Student: The target is the insertion element IS150 protein InsJ-like helix-turn-helix domain-containing protein from an unclassified Paenibacillus.

Target sequence, possibly a single domain: MSKGRRSTNHQERIDIALYCLAHDHDYRKTAEQYQVSYHQVYQWVKKYKEHGPDALQDGRGRKKQKKS

Starting antibody Fv, numbered sequentially along each chain: VH: EVQLVESGPALVKPTQTLTLTCSFSGFSLSTSGVRVSWIRQPPGKALEWLALIGLNSPAMYITYSSSLKTRLTISKDTSKSQVVLTMTNMDPVDTATYYCARVRILGGSYTLVSDLWGRGTLVTVSS VL: QPVLTQPPSASGTPGQRVTISCSGSSSSDFLFYASWYQQVPGTAPKLLIYGSSNRPSGVPDRFSGSKSATSASLAISGLQSEDEADYYCAALDFKDGLQIVFGGGTKLTVL

Structure prediction before any mutation:
């Protein structure tokens, strides 16, 4: 299963986080809906709530290693 | 032209169910994460958010005001470009102007904003 | 109880600068990226400021916004009589699911 390996952009991560919050923090449902990993959804929601949407931007590092 | 128009009864009796329709035009439902929100305002009082629904099929959001959620149901009919709000067990304290608004994530904000509002419709709850 | 606190009123004379504050919770369930709405009496609200400091097209540059960690401020410079209106801040709260929260509103009077 490579669900958590697809590329996502900043606006999509915000939308995923908001979807999860709108569905009672259902990380599994959200991960299935957006074809991403449970862990990614969990971390994006956590970062969004703690640090706001800017925390969901791509890092300045190498994206290929983090996306694959 | 881009607009939203609220419609529904001007007068409702206590205990009845209110049904409001938001008819929208001039913006696409198939692009960007477009959402519609309902907000009410009792005469001379503050704005109160009621509900939010996402219009995109795969990214559907439905959220309700936590204090009113047992009385609210929001739905959409994209073939008619409409969003419908139902509120049960109406009471005179629910007398208000009811607005629908377009909600988007605008560039630079990265959060939800109500960027276009309908004119509002006054609903009076009285026997 | 509103999560966002605004003064109930503010006033100024034409040409002056007026500020309106909006104070939010510091809890981990609150994200403070404020938007501001202007409501002229008898009309629907309209978006004035988003992302705490951005103006939509058509909003005069005498309207500006700023924020700190738990508060936001709307400033109106060169105050004009048509600025007499109610002003609302809004933000997201996650304490009980996703909530859009409005402040209690500030009635601005131009003297």
């Amino acid at each position: 299963m490579s669900k958590g390996r697809r590329s996502t952009n900043h606006q999509e991560r915000i939308d995923i986080a908001l979807y999860c919050l709108a569905h009672d923090h259902d990380y599994r449902k959200t991960a299935e809906q957006y074809q991403v990993s449970y862990h990614q959804v969990y971390q994006w929601v956590k970062k969004y709530k703690e640090h706001g949407p800017d925390a969901l931007q791509d890092g300045r590092g190498r994206k290929k290693q983090k996306k694959s | 032209e881009v607009q939203l128009v609220e419609s529904g009864p001007a007068l409702v009796k206590p205990t009845q169910t209110l049904t409001l329709t938001c008819s929208f035009s001039g913006f696409s439902l198939s692009t960007s994460g477009v959402r519609v929100s309902w907000i009410r305002q009792p005469p001379g009082k503050a704005l109160e958010w009621l509900a939010l629904i996402g219009l995109n099929s795969p990214a559907m959001y439905i959220t309700y005001s936590s204090s009113l959620k047992t009385r609210l149901t929001i739905s959409k009919d994209t073939s008619k470009s409409q969003v419908v709000l139902t509120m049960t067990n109406m009471d005179p304290v629910d007398t208000a102007t009811y607005y629908c608004a377009r909600v988007r994530i605008l560039g630079g904000s990265y959060t939800l904003v109500s960027d276009l509002w309908g004119r509002g419709t006054l609903v009076t709850v009285s026997s | 109880q509103p999560v966002l606190t605004q003064p109930p009123s503010a006033s100024g004379t034409p040409g002056q600068r007026v500020t309106i504050s909006c104070s939010g919770s510091s809890s981990s369930d609150f994200l403070f990226y404020a938007s501001w709405y202007q409501q002229v009496p008898g009309t629907a609200p309209k978006l004035l400021i988003y992302g705490s400091s951005n103006r939509p097209s058509g909003v005069p540059d005498r309207f500006s916004g700023s924020k700190s960690a738990t508060s936001a401020s709307l400033a109106i410079s060169g105050l004009q009589s048509e600025d007499e209106a109610d002003y609302y801040c809004a933000a997201l709260d996650f304490k009980d699911g996703l909530q859009i929260v409005f402040g209690g509103g500030t009635k601005l009077t131009v003297l």

Tutor: All structures and binding changes here are computational predictions, not experimental observations.

Student: The first step mutates heavy-chain methionine 60 to arginine, heavy-chain arginine 104 to glutamine and light-chain tyrosine 33 to asparagine. What happens?

Tutor: Predicted binding is weaker, so the starting design remains the incumbent, our best so far. Originally, light-chain Tyr33 in CDR-L1 rests against target Pro53, heavy-chain Met60 grazes target Tyr19, and heavy-chain Arg104 has no stable contact. The variant cannot be placed reliably. Losing the aromatic ring may matter, but no mutation is isolated.

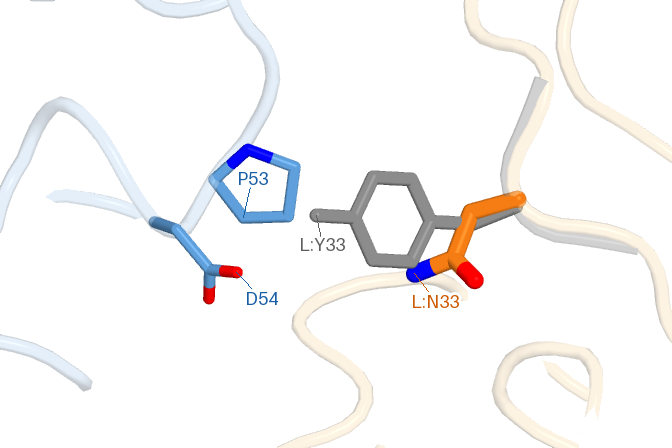
Light-chain tyrosine 33 to asparagine, overlaid on the earlier pose, with the old side chain gray, the new one orange, and target Pro53 and Asp54 blue. In every panel, a dashed line is a polar contact in that particular model; a bond that most other predictions lack is treated as absent in the text.

Student: What about heavy-chain tyrosine 110 to phenylalanine with light-chain leucine 92 to valine?

Tutor: Predicted affinity decreases, and both are discarded. In the incumbent, heavy-chain Tyr110 in CDR-H3 lies against target His10 and Pro53, while light-chain Leu92 in CDR-L3 brushes target Leu18 and Tyr48. The variant's placement is uncertain; either the missing hydroxyl or the shorter hydrophobic side chain could be responsible.

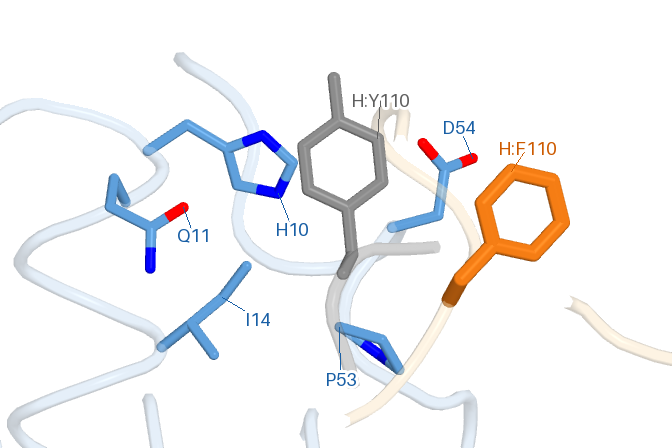
Heavy-chain tyrosine 110 to phenylalanine, with target His10, Gln11 and Pro53.

Student: And heavy-chain proline 58 to arginine?

Tutor: The modelled interface improves, making this the incumbent. Either side chain at this CDR-H2 position only skims target Gln33, but heavy-chain Asn56 gains packing and a hydrogen bond with target Tyr34. Removing proline's backbone constraint may let the loop settle more favorably.

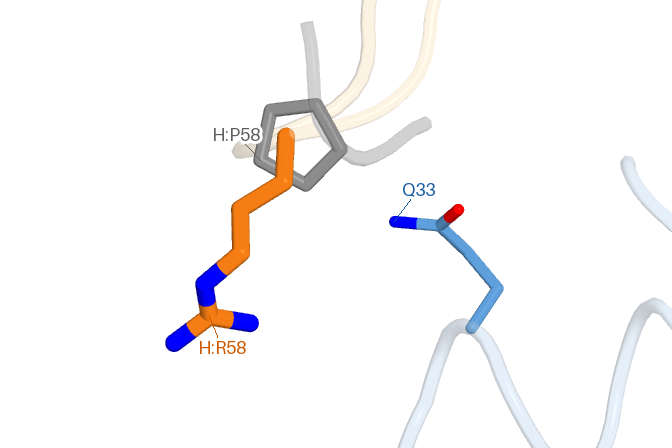
Heavy-chain proline 58 to arginine, with target Gln33.

Student: How do heavy-chain leucine 29 to valine and methionine 60 to glutamine fare?

Tutor: Predicted binding is stronger, and both carry forward. Heavy-chain Gln60 uses its amide to hydrogen-bond with target Gln33, where the incumbent's methionine has no lasting contact. Heavy-chain position 29 in CDR-H1 stays out of contact. Heavy-chain Arg58 gains a salt bridge to target Asp15, although heavy-chain Asn56 releases target Tyr34. The new polar bonds plausibly help, but neither mutation is tested alone.

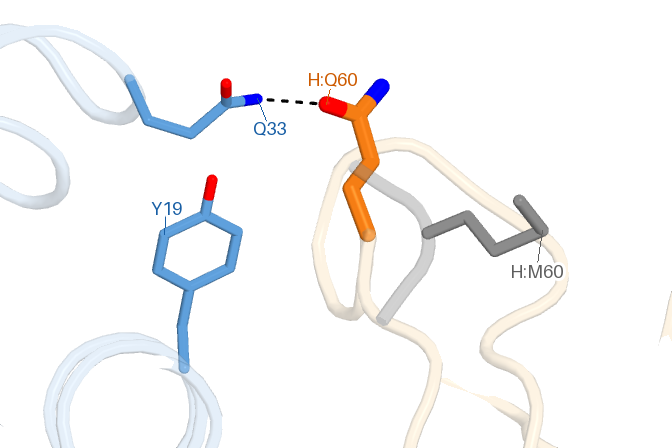
Heavy-chain methionine 60 to glutamine, with target Tyr19 and Gln33.

Student: Next come heavy-chain glycine 33 to histidine, isoleucine 105 to leucine and glycine 108 to serine. What follows?

Tutor: Predicted affinity increases, and all three join the incumbent. Heavy-chain His33 in CDR-H1 contacts and hydrogen-bonds with target Gln11, which glycine does not engage. In CDR-H3, heavy-chain Leu105 preserves hydrophobic contact with target Ile14, and heavy-chain Ser108 now grazes target His10 and Asp54. Neighboring heavy-chain Ser109 gains a hydrogen bond to that aspartate, while heavy-chain Arg58 trades its salt bridge for a backbone hydrogen bond with target Gln33. Credit belongs to the set.

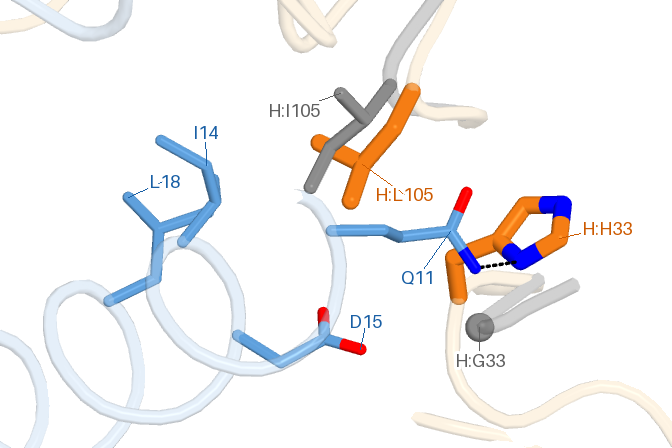
Heavy-chain isoleucine 105 to leucine and glycine 33 to histidine, with target Gln11 and Ile14.

Student: What about heavy-chain arginine 58 to proline, glutamine 60 to arginine and leucine 105 to proline?

Tutor: The modelled interface deteriorates sharply, so the incumbent stays. There, heavy-chain Arg58 bonds with target Gln33, heavy-chain Gln60 now only brushes target Tyr19 and His23, and heavy-chain Leu105 meets target Ile14. No dependable arrangement emerges for the variant. Prolines might distort both contacting loops.

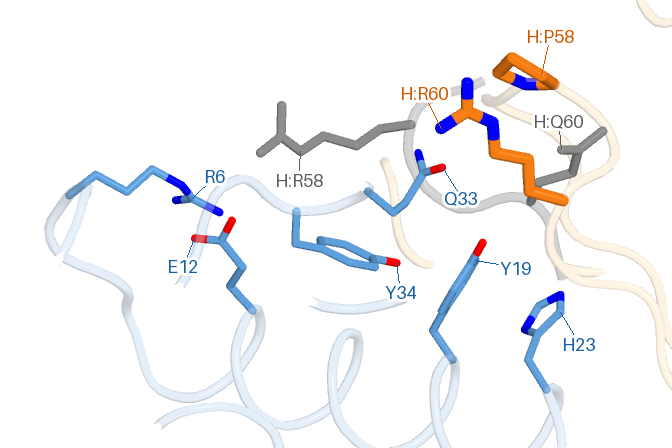
Heavy-chain arginine 58 to proline and glutamine 60 to arginine, overlaid on the earlier pose, with target Tyr19, His23 and Gln33.

Student: And heavy-chain arginine 58 to proline with serine 109 to alanine?

Tutor: Predicted binding is weaker, and neither is kept. Heavy-chain Pro58 loses the backbone hydrogen bond with target Gln33. Heavy-chain Ala109, lacking a hydroxyl, loses the bond to target Asp54 and merely skims target Pro53. Either loss could contribute.

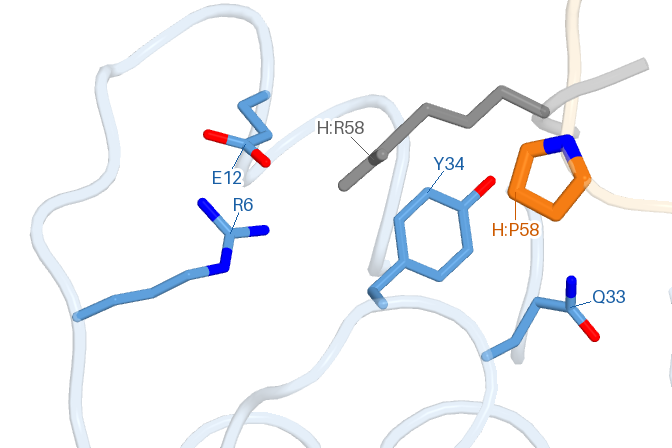
Heavy-chain arginine 58 to proline, with target Gln33 and Tyr34.

Student: What comes of heavy-chain arginine 58 to glutamate with light-chain leucine 92 to methionine?

Tutor: Predicted affinity decreases greatly, leaving the incumbent in place. Heavy-chain Arg58 sits near the like-charged target Arg6, so an acid might seem attractive, but target Glu12 is also nearby. Light-chain Met92 might instead fit poorly where leucine approaches target Leu18 and Tyr48. Without a trustworthy structure, both explanations remain guesses.

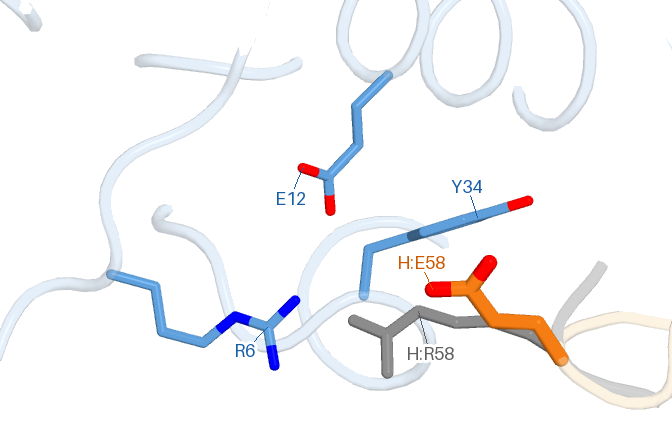
Heavy-chain arginine 58 to glutamate, with target Arg6, Glu12 and Tyr34.

Student: How does heavy-chain tyrosine 61 to histidine do?

Tutor: Predicted binding is essentially unchanged, and tyrosine stays. In CDR-H2, it lies against target Leu18 and Tyr19. The smaller, more polar histidine keeps target Tyr19, gives up Leu18 and hydrogen-bonds with Tyr34. Elsewhere, light-chain Leu98 loses its backbone bond with target Leu21. Gains and losses may cancel.

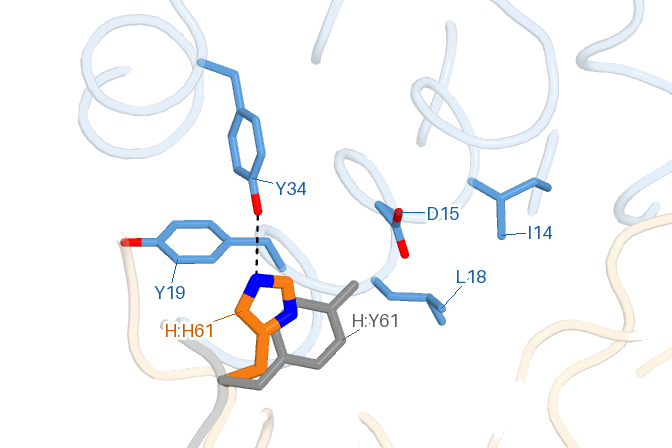
Heavy-chain tyrosine 61 to histidine, with target Leu18, Tyr19 and Tyr34.

Student: And light-chain leucine 92 to asparagine?

Tutor: Predicted binding is much weaker, so leucine remains. Its light contact with target Leu18 and Tyr48 hardly explains so large an effect, and the variant has no reliable placement. Perhaps a polar amide suits this hydrophobic neighborhood poorly, or leucine supports the shape of CDR-L3.

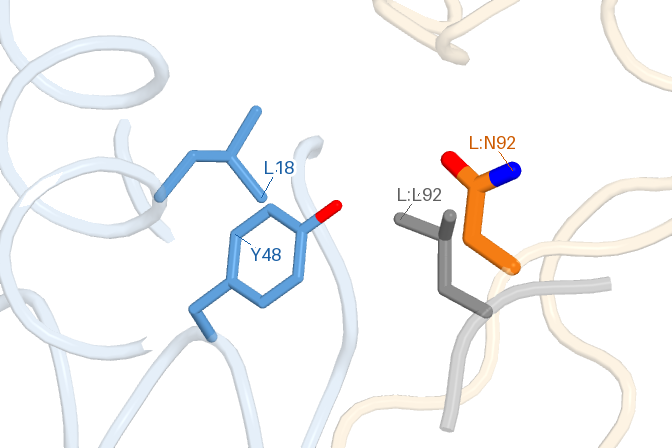
Light-chain leucine 92 to asparagine, with target Leu18 and Tyr48.

Student: The next step pairs heavy-chain arginine 58 to lysine with light-chain leucine 31 to isoleucine. What happens?

Tutor: The modelled interface improves, giving a new incumbent. Heavy-chain Lys58, still near target Arg6, keeps the backbone bond with target Gln33 and adds packing against Tyr34. Heavy-chain Asn56 settles against target Asp15 and Tyr34. In CDR-L1, light-chain Ile31 loses leucine's contact with target Gly52, while light-chain Phe32 gains target His51. Repacking in either loop could explain the gain.

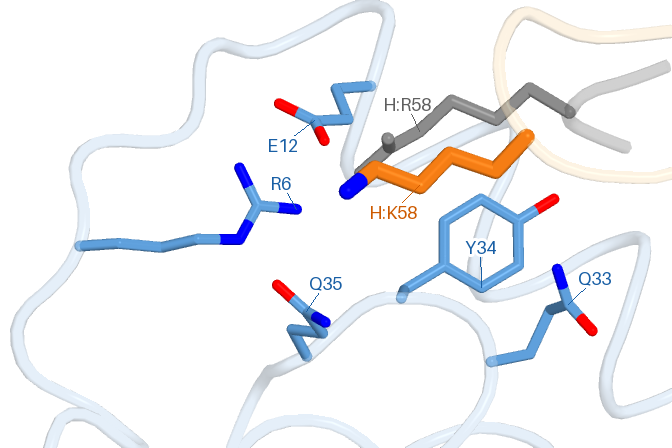
Heavy-chain arginine 58 to lysine, with target Arg6, Gln33 and Tyr34.

Student: What about heavy-chain lysine 58 to arginine with valine 113 to glycine?

Tutor: Predicted affinity holds about level, so the incumbent stands. Arginine retains lysine's contacts, adding a salt bridge to target Glu12 and a hydrogen bond to target Gln35. However, heavy-chain Asn56 loses its packing, possibly offsetting them. Heavy-chain position 113 in CDR-H3 makes no persistent contact either way.

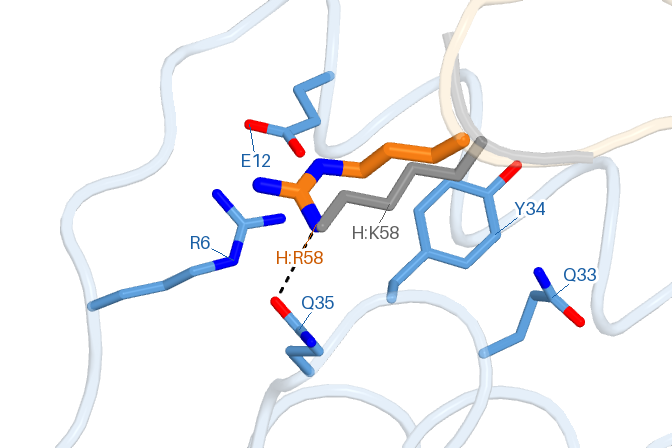
Heavy-chain lysine 58 to arginine, with target Glu12, Tyr34 and Gln35.

Student: And heavy-chain lysine 58 to arginine, heavy-chain alanine 59 to proline and light-chain phenylalanine 32 to isoleucine?

Tutor: The modelled interface deteriorates severely, and none is retained. Heavy-chain Pro59 adds target Tyr34 to alanine's contacts with Tyr19 and Gln33, but heavy-chain Arg58 disengages, and heavy-chain Asn56 loses its hold on target Asp15 and Tyr34. Light-chain Ile32 only grazes target Glu50 and His51, whereas phenylalanine's ring rests on His51 and Gly52. Both loops appear to suffer.

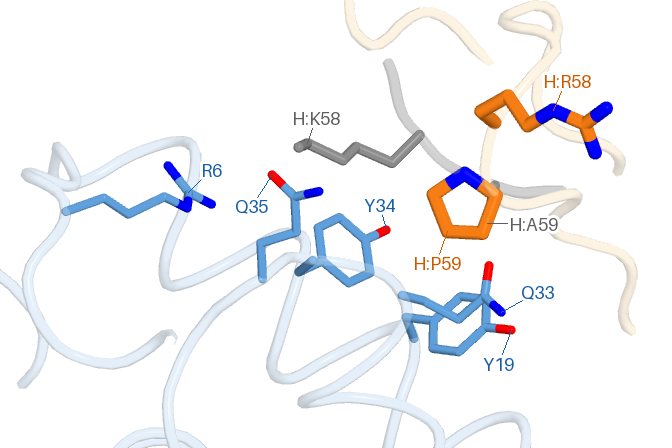
Heavy-chain alanine 59 to proline and lysine 58 to arginine, with target Tyr19, Gln33 and Tyr34.

Student: What about just heavy-chain lysine 58 to arginine and alanine 59 to proline?

Tutor: Predicted affinity decreases, though less steeply, and the incumbent stays. Proline again adds target Tyr34, but heavy-chain Arg58 only brushes that residue and heavy-chain Asn56 loses the same contacts. Since arginine stays engaged when alanine is beside it, proline's rigidity is a plausible cause.

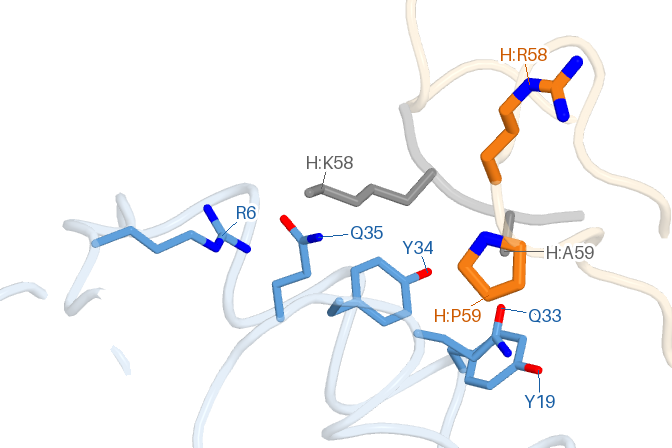
Heavy-chain alanine 59 to proline and lysine 58 to arginine, with target Tyr19, Gln33 and Tyr34.

Student: And heavy-chain lysine 58 to arginine with light-chain phenylalanine 32 to isoleucine?

Tutor: Predicted binding is weaker, so neither carries forward. Arginine again reaches target Glu12 and Gln35 while heavy-chain Asn56 loses packing. Light-chain Ile32 exchanges the ring's packing for glancing contacts with target Lys49, Glu50 and Gly52. The two preceding steps differ only by this isoleucine, which also suggests that a flat aromatic face fits better.

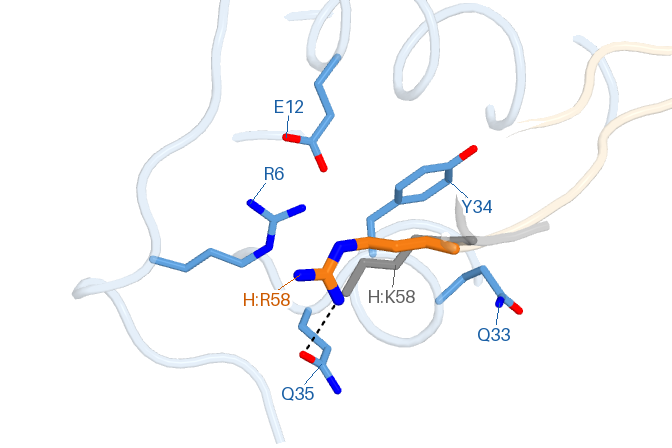
Heavy-chain lysine 58 to arginine, with target Arg6, Glu12 and Gln35.

Student: Which design is best overall?

Tutor: The incumbent from step eleven, carrying heavy-chain Val29, His33, Lys58, Gln60, Leu105 and Ser108, plus light-chain Ile31. Its predicted binding is much stronger than the starting design's, with moderate confidence in the interface.

Its sequence is: VH: EVQLVESGPALVKPTQTLTLTCSFSGFSVSTSHVRVSWIRQPPGKALEWLALIGLNSKAQYITYSSSLKTRLTISKDTSKSQVVLTMTNMDPVDTATYYCARVRLLGSSYTLVSDLWGRGTLVTVSS VL: QPVLTQPPSASGTPGQRVTISCSGSSSSDFIFYASWYQQVPGTAPKLLIYGSSNRPSGVPDRFSGSKSATSASLAISGLQSEDEADYYCAALDFKDGLQIVFGGGTKLTVL

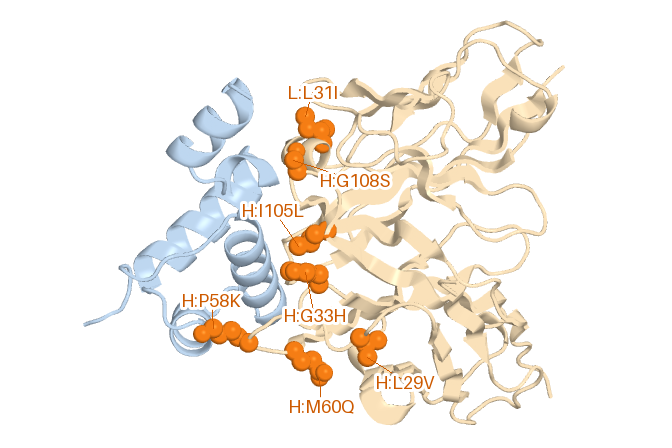
The final complex, with the target pale blue, the binder pale orange and side chains that differ from the start as orange spheres.

Student: What does this target want from a binder?

Tutor: The predictions favor hydrophobic and aromatic cover for its helices. Heavy-chain Leu105 meets target Ile14, while heavy-chain Tyr61 and Leu112 and light-chain Leu98 gather around target Leu18. Light-chain Phe32, Tyr33, Leu92 and Phe94 cover the target patch from Tyr48 to Pro53, and heavy-chain Tyr110 lies against target His10 and Gln11.

They also favor polar partners: heavy-chain His33, Arg35, Asn56 and Ser109 pair with target Gln11, Asp15, Tyr34 and Asp54, respectively, though none is tested alone. Heavy-chain position 58 suits lysine or arginine, and position 61 tolerates histidine.

They disfavor asparagine at light-chain 92, isoleucine at light-chain 32, and proline at heavy-chain 58 or 59. Less certainly, because other mutations accompany them, they argue against heavy-chain Glu58, Pro105, Ala109 and Phe110, and light-chain Asn33, Val92 and Met92.